The target was a flavoprotein domain-containing protein from Bilateria, of which the sequence used may represent a single domain. Its site spanned helices, short strands and loops, mixing acidic side chains with exposed backbone and hydrophobic patches.

Target sequence: MATRKKVLLGCTGSVATIKLPLLCEKLWEQNVDVRVVVTERAKHFLKEAELPPGTQILSDTVEWAAWQDRGDPVLHIDLVKWADVFLIAPLDANTLGKLASGICDNILTCVARAWDPMKPLLFCPAMNTKMWEHPITATQVNSSIL

Starting antibody Fv: VH: QVQLQESGPGLVAPSQSLSITCTVSGFPLKDSSVNWVRQPPGKGLEWLGMIRARGRTAYNSALKSRLSISKDNSKSQVFLKMNSLHTDDTARYYCARSKNNYLAYWGQGTTLTVSS VL: DIVLTQSPASLSASVGETVTITCRASGNIFFSLAWYQQKQGKSPQLLVYYAAIKADGVPSRFSGSGSGTQYSLKINSLQPEDFGSYYCQHTSETAETFGGGTKLEIK

Here is the predicted structure of the unmutated complex.
Amino acid sequence: MATRKKVLLGCTGSVATIKLPLLCEKLWEQNVDVRVVVTERAKHFLKEAELPPGTQILSDTVEWAAWQDRGDPVLHIDLVKWADVFLIAPLDANTLGKLASGICDNILTCVARAWDPMKPLLFCPAMNTKMWEHPITATQVNSSIL
Amino acid sequence: QVQLQESGPGLVAPSQSLSITCTVSGFPLKDSSVNWVRQPPGKGLEWLGMIRARGRTAYNSALKSRLSISKDNSKSQVFLKMNSLHTDDTARYYCARSKNNYLAYWGQGTTLTVSS
Amino acid sequence: DIVLTQSPASLSASVGETVTITCRASGNIFFSLAWYQQKQGKSPQLLVYYAAIKADGVPSRFSGSGSGTQYSLKINSLQPEDFGSYYCQHTSETAETFGGGTKLEIK
Repeated sequence: MATRKKVLLGCTGSVATIKLPLLCEKLWEQNVDVRVVVTERAKHFLKEAELPPGTQILSDTVEWAAWQDRGDPVLHIDLVKWADVFLIAPLDANTLGKLASGICDNILTCVARAWDPMKPLLFCPAMNTKMWEHPITATQVNSSIL
Repeated sequence: QVQLQESGPGLVAPSQSLSITCTVSGFPLKDSSVNWVRQPPGKGLEWLGMIRARGRTAYNSALKSRLSISKDNSKSQVFLKMNSLHTDDTARYYCARSKNNYLAYWGQGTTLTVSS
Repeated sequence: DIVLTQSPASLSASVGETVTITCRASGNIFFSLAWYQQKQGKSPQLLVYYAAIKADGVPSRFSGSGSGTQYSLKINSLQPEDFGSYYCQHTSETAETFGGGTKLEIK
């Protein structure tokens, strides 16, 4: 009995997020269990009707609505425990800056801060070439190397 | 206004085939996911299957061998076909548009009776 | 596949009372649960999605909560229009699953 690999996808506010349904479909075809966390900005690029059946899009709205009376969000901790791999694609400049400085103010960045260093964390930066060449961007990337 | 309306034959004999049509309006079918759900008299809801915006389908595993879902985007219609009908298939059949994987908009349903 | 166990199967209550309906999942569903209301003779209507987010137009007396495998729908100060059946639902990669339903009746 083969155990299905569990992939957590993180998506940020970039036009590249339009391709998330295709990525989910290809992972599904390879018998991979997929859960998705998004920044609020990323929601604008998602076409939910193109996602594989049962693909859940988890955001701050979901976490806050479920736990507003209890204080501590449990969802991002449960996701870290669940996932074998965390892939952030696309990673926008805003979220890169938050990761580099240790900010965890949304579900995606909180997952990243709680991520098990013994598990793979992969990312695909979405910044354009001019932003990538900015001196502050290089500092942020160096700080985020896991 | 988002609307879905089911139409079907009403009464069908056992072992025959069923076709129910869901006609939609107020949203572009080509960009939407549509589900089929049935409810036997006095019983709960049972999901039958769905068709996604790009036409890929998924089915309830217990009924998969008897079900086929298709659509015609230009007519704004979704079709449910079920073969080898049994009296247990007597139910009210709904189509519903999903939003974020949940069934936000429902048709009124159409009743199918399977009886000799 | 996830199995949803809904309880109670039926419930009698008076207008003005507060009731709680539960839905237990056979495994962690990560808040991926919806609640539907079905009034007699009508189609189901979405009340709550992602365990706790109220759908548009849903009165404030309805609230969803829970985590992991245990979820609840609470109805504060029941109104006459709240009587009917309630269903929880979870969507998986291969199937959608409904709970068995809870019939809420006037006492």

Binder residues are prefixed VH or VL and numbered sequentially along each chain, not by an antibody scheme; unprefixed residues belong to the target. Initially, VH faced Glu25 and the stretch from Glu48 to Thr55, while VL reached Trp28, the Gln56 strand and the helices bearing Val62 and Leu75. All structures and effects reported here were predicted by a structural model and, though plausible, remain untested by experiment.

The first round introduced VL E93R, and computed binding went up. The glutamate had formed a salt bridge with Arg4 but lay near the like-charged Asp33. Arginine kept the packing against Trp28 and added hydrogen bonds to Asn31 and the backbone of Trp28 and Val32, which apparently outweighed its own proximity to Arg4. This design became the template, the best so far and the basis for further mutations.

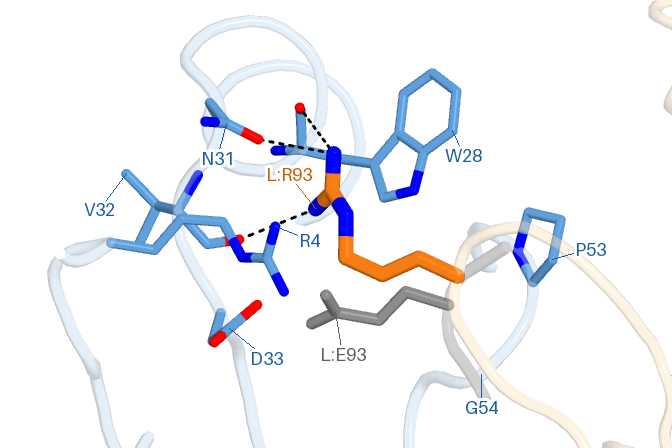
VL E93R, with the old side chain in gray, the new in orange and target residues including Arg4, Trp28 and Asp33 in blue. The close-ups each come from a single predicted structure, whose polar contacts are dashed; the text follows the consensus of the predictions, so the two can differ.

Round two combined VL F31Y with VL S32G and was predicted to improve binding. Tyrosine left Val62 but stayed against Ala66 and Leu75 and formed a hydrogen bond to Asp78. Glycine gave up the serine's packing on Gln56, which instead met VL Tyr50 and the backbone of VL Phe30, perhaps because the loop could settle closer. Both mutations entered the template, their separate contributions unresolved.

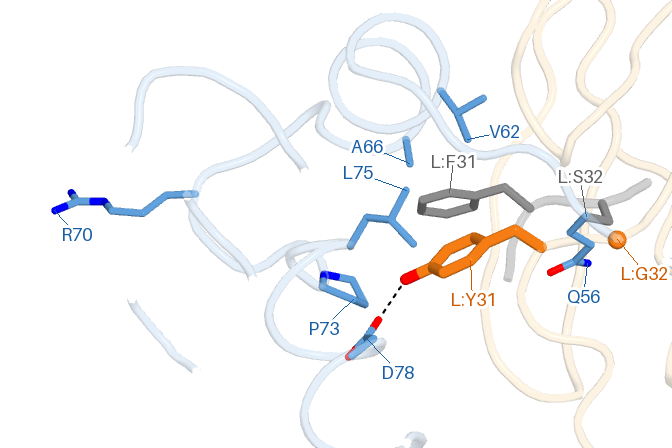
VL F31Y and VL S32G with Gln56, Ala66, Leu75 and Asp78.

With VH S33T and VL G32Y in round three, computed binding went down sharply. Threonine, like the serine before it, only grazed the target, whereas tyrosine pressed against Gln56 and Leu58. Meanwhile VH Arg52 and VH Arg54 lost polar contacts around Glu50. The bulky ring may have displaced the Fv, although an effect of the threonine could not be excluded. Neither was retained.

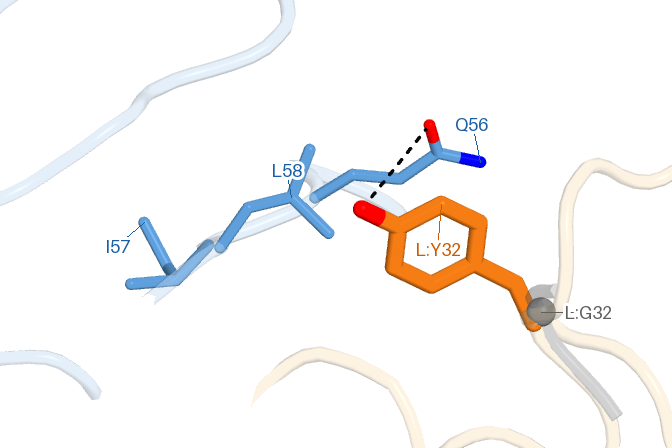
VL G32Y beside Gln56, Ile57 and Leu58.

In round four, VH R52D and VH R56Y left computed binding about the same. The arginines' salt bridges to Glu25 and Glu29 disappeared, as did hydrogen bonds to the backbone of Glu50 and Leu51, while the new tyrosine lay against Trp28. Either those polar contacts contributed little or the aromatic packing compensated. The template was unchanged.

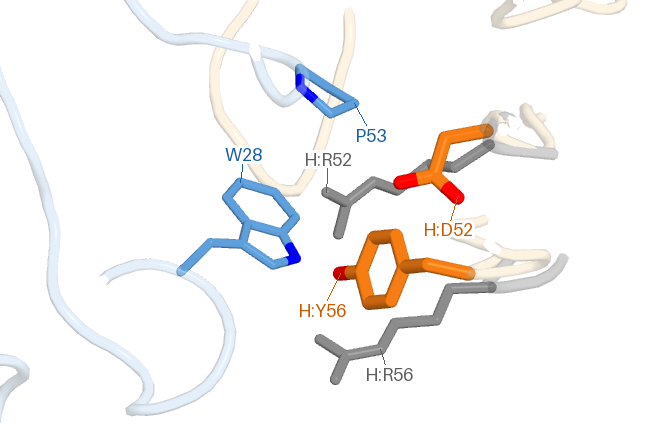
VH R52D and VH R56Y near Trp28 and Pro53, with the old binder superimposed on the new pose.

The round-five pair, VL S92I and VL R93W, was predicted to impair binding and was discarded. Isoleucine made as little contact as serine had. Tryptophan still met Trp28 but lost the arginine's hydrogen bonds and the salt bridge it made to Asp33 in the template, suggesting that bulk could not replace polar contacts here.

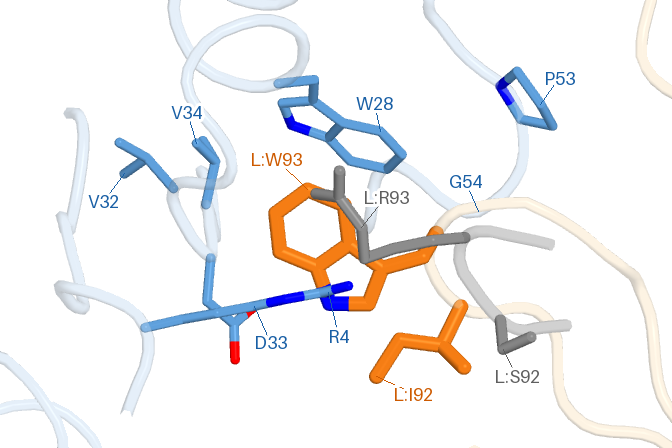
VL S92I and VL R93W with Arg4, Trp28, Asp33 and Gly54.

Round six tested VH N101F with VL F30D, and computed binding went down. In VH, hydrogen bonds to the backbone of Gly54 and Thr55 gave way to packing on Pro52 and Pro53. In VL, aspartate gained a salt bridge to Arg35 but abandoned Leu75, Asp78, Leu79 and Trp82. Uncovering this largely hydrophobic patch was a plausible cause, though not an isolated one. The template stood.

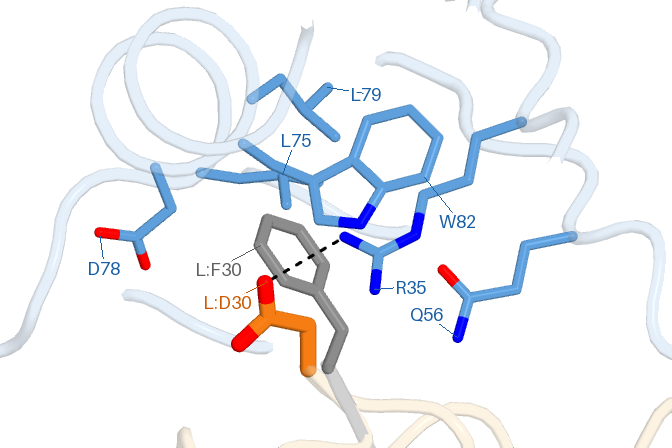
VL F30D with Arg35, Leu75, Leu79 and Trp82.

VH D31E, in round seven, made no appreciable difference to predicted binding and was not kept. Both acidic side chains merely brushed Ala49, so the extra methylene apparently had nothing to engage.

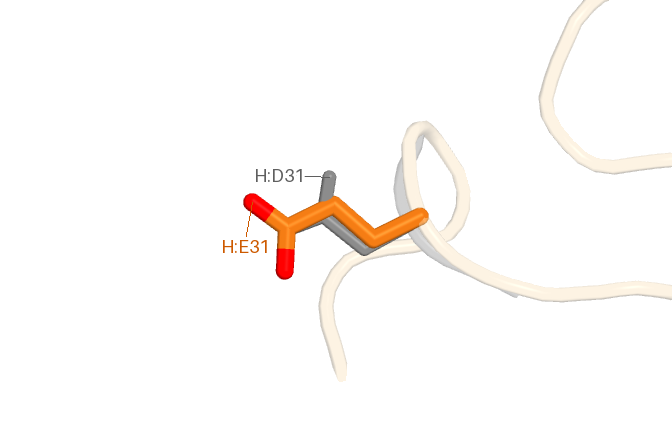
VH D31E, with no target residue near enough to be drawn.

After VH R52S and VL Y50K in round eight, computed binding held steady, as did the template. Serine retained contact with Pro53 but not the arginine's polar bonds, and VH Arg54 switched from Glu50 to Glu25. Lysine surrendered the tyrosine's packing on Gln56, Leu58 and Val62 and its hydrogen bond to the Ile57 backbone, but reached Glu48. The new salt bridges may have offset these losses.

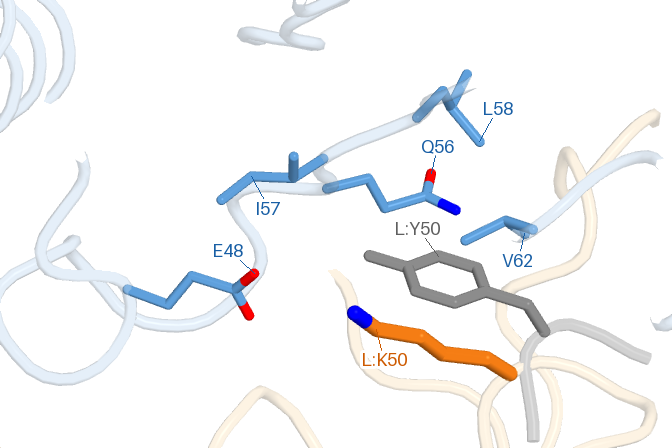
VL Y50K with Glu48, Gln56, Ile57, Leu58 and Val62.

Round nine paired VL G32E with VL Y50P, a combination predicted to impair binding. Glutamate formed a salt bridge with Arg35 and lay against Gln56, while proline preserved only the Val62 contact of the tyrosine. The backbones of VL Ile29 and VL Phe30 lost their hydrogen bonds to Gln56. Crowding by glutamate or the rigidity and short reach of proline could have loosened the fit along this strand, and both were dropped.

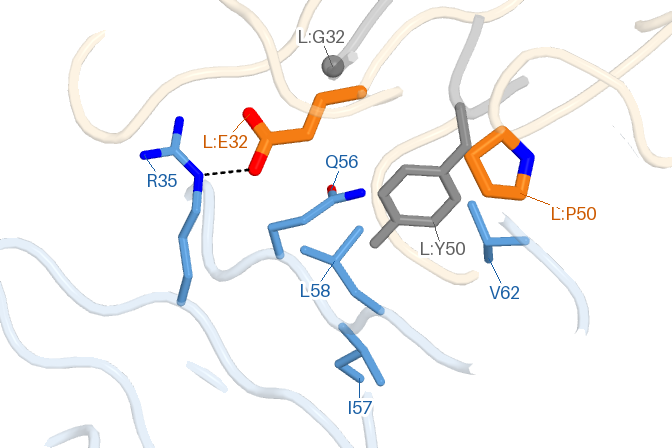
VL G32E and VL Y50P with Arg35, Gln56, Leu58 and Val62.

In round ten, VL F30L had a neutral effect on computed binding. Leucine lost Trp82 and the backbone hydrogen bond to Gln56 but still covered Arg35, Leu75, Asp78 and Leu79, suggesting that hydrophobicity mattered more than aromaticity. The template kept phenylalanine.

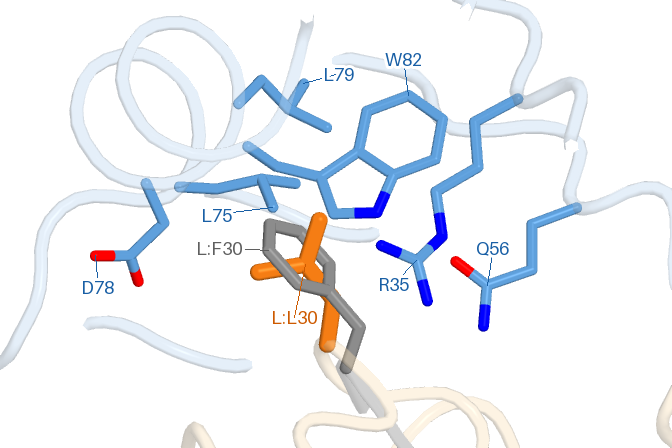
VL F30L with Arg35, Leu75, Asp78, Leu79 and Trp82.

VH S32E and VH R54H followed in round eleven, with predicted binding essentially unaltered. Glutamate, like serine, scarcely reached Ala49. Histidine made no lasting contact, so the arginine's salt bridge to Glu50 appeared dispensable. Neither mutation was adopted.

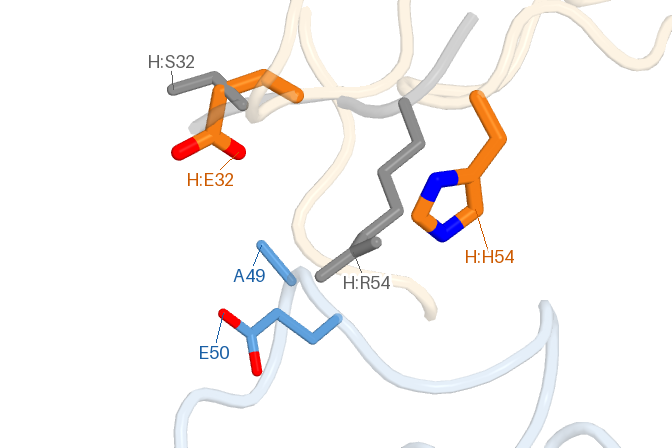
VH S32E and VH R54H near Ala49 and Glu50.

Round twelve brought VH S32D and VH N101T, and computed binding stayed level. Aspartate remained at the margin of the interface. Threonine rested on Gly54 and Gln56 without the asparagine's hydrogen bonds to the backbone of Gly54 and Thr55, but VH Asn100 took these over, possibly masking the loss. The template was retained.

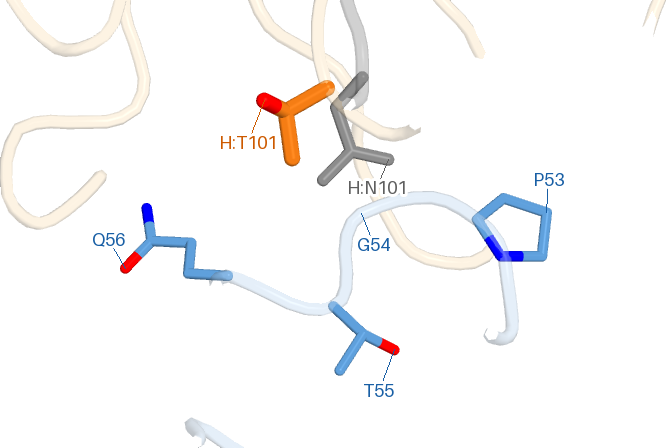
VH N101T beside Pro53, Gly54, Thr55 and Gln56.

When VH A53V and VL I53V were introduced in round thirteen, computed binding went up. The VH valine packed against Glu50, where alanine had hardly met the target, and the VL valine added Ala65 to the isoleucine's contacts with Thr61 and Val62. VL Tyr31 also settled against Pro73 and Asp78. Closer packing seemed to outweigh the polar contacts that VH Arg52 and VH Arg54 lost around Glu50, though neither valine could be credited alone. Both joined the template.

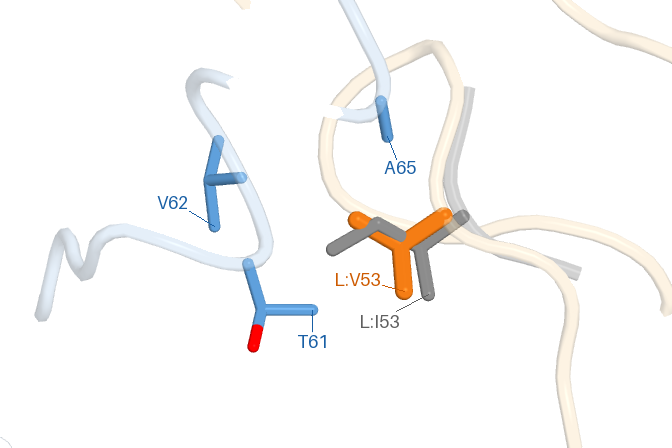
VL I53V with Thr61, Val62 and Ala65.

In round fourteen, VH A58F did not noticeably shift computed binding and was set aside. Alanine had made no stable contact, whereas phenylalanine reached Trp28 and Pro53, and nearby VH arginines regained bonds to Glu50 and Leu51. The contacts did not explain the absence of a gain.

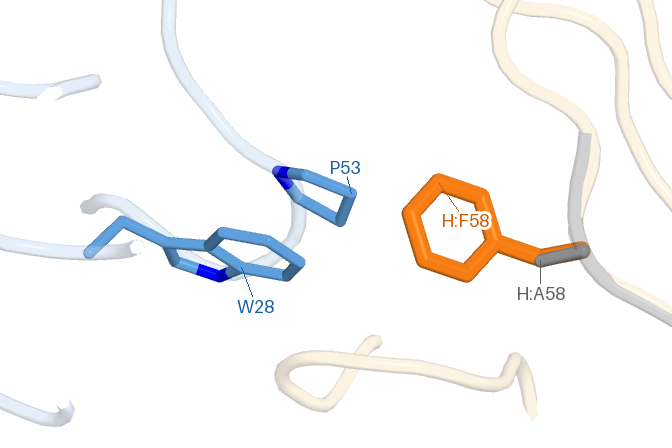
VH A58F with Trp28 and Pro53.

Round fifteen combined VH R54K and VL A95E, leaving predicted binding much as before. Neither position engaged the target consistently before or after mutation, and the pair was not carried forward.

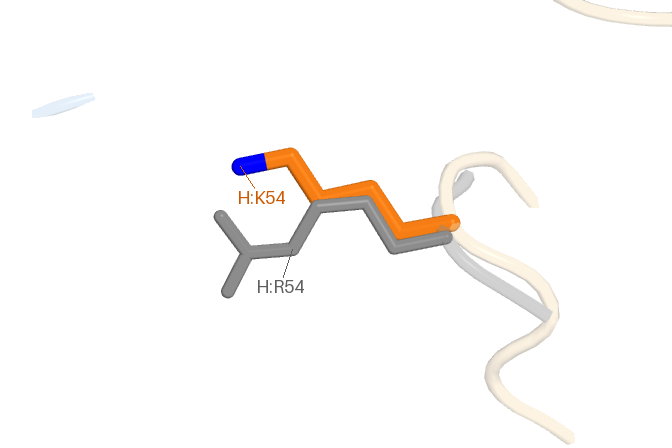
VH R54K, with no target residue within drawing distance.

The best design overall was therefore the template from round thirteen, carrying VH A53V together with VL F31Y, S32G, I53V and E93R. Its computed binding was far above that of the starting Fv, and its interface was predicted with confidence.

Final sequence: VH: QVQLQESGPGLVAPSQSLSITCTVSGFPLKDSSVNWVRQPPGKGLEWLGMIRVRGRTAYNSALKSRLSISKDNSKSQVFLKMNSLHTDDTARYYCARSKNNYLAYWGQGTTLTVSS VL: DIVLTQSPASLSASVGETVTITCRASGNIFYGLAWYQQKQGKSPQLLVYYAAVKADGVPSRFSGSGSGTQYSLKINSLQPEDFGSYYCQHTSRTAETFGGGTKLEIK

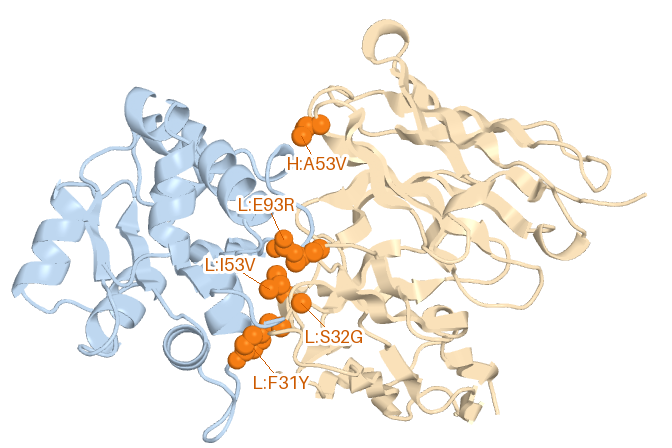
The final complex, with the target in pale blue, the binder in pale orange and side chains differing from the start as orange spheres.

Taken together, the predictions favored an interface carried largely by VL. The clearest preference was for arginine at VL 93, a long, positive hydrogen-bond donor able to reach Asn31, Asp33 and the nearby backbone. The patch around Leu75 suited a hydrophobic residue at VL 30, either phenylalanine or leucine. Tyrosine at VL 31 with glycine at VL 32 was favored as a pair, as were the compact valines at VH 53 and VL 53. VL Tyr50, VH Asn100 and VH Asn101 held the backbone between Gly54 and Ile57, although lysine at VL 50 and threonine at VH 101 were tolerated when other contacts formed. The salt bridges of the VH arginines appeared replaceable, and peripheral changes brought no predicted benefit. On the evidence of paired mutations, the choices to avoid were aspartate at VL 30, large side chains at VL 32, tryptophan at VL 93 and possibly proline at VL 50 or phenylalanine at VH 101.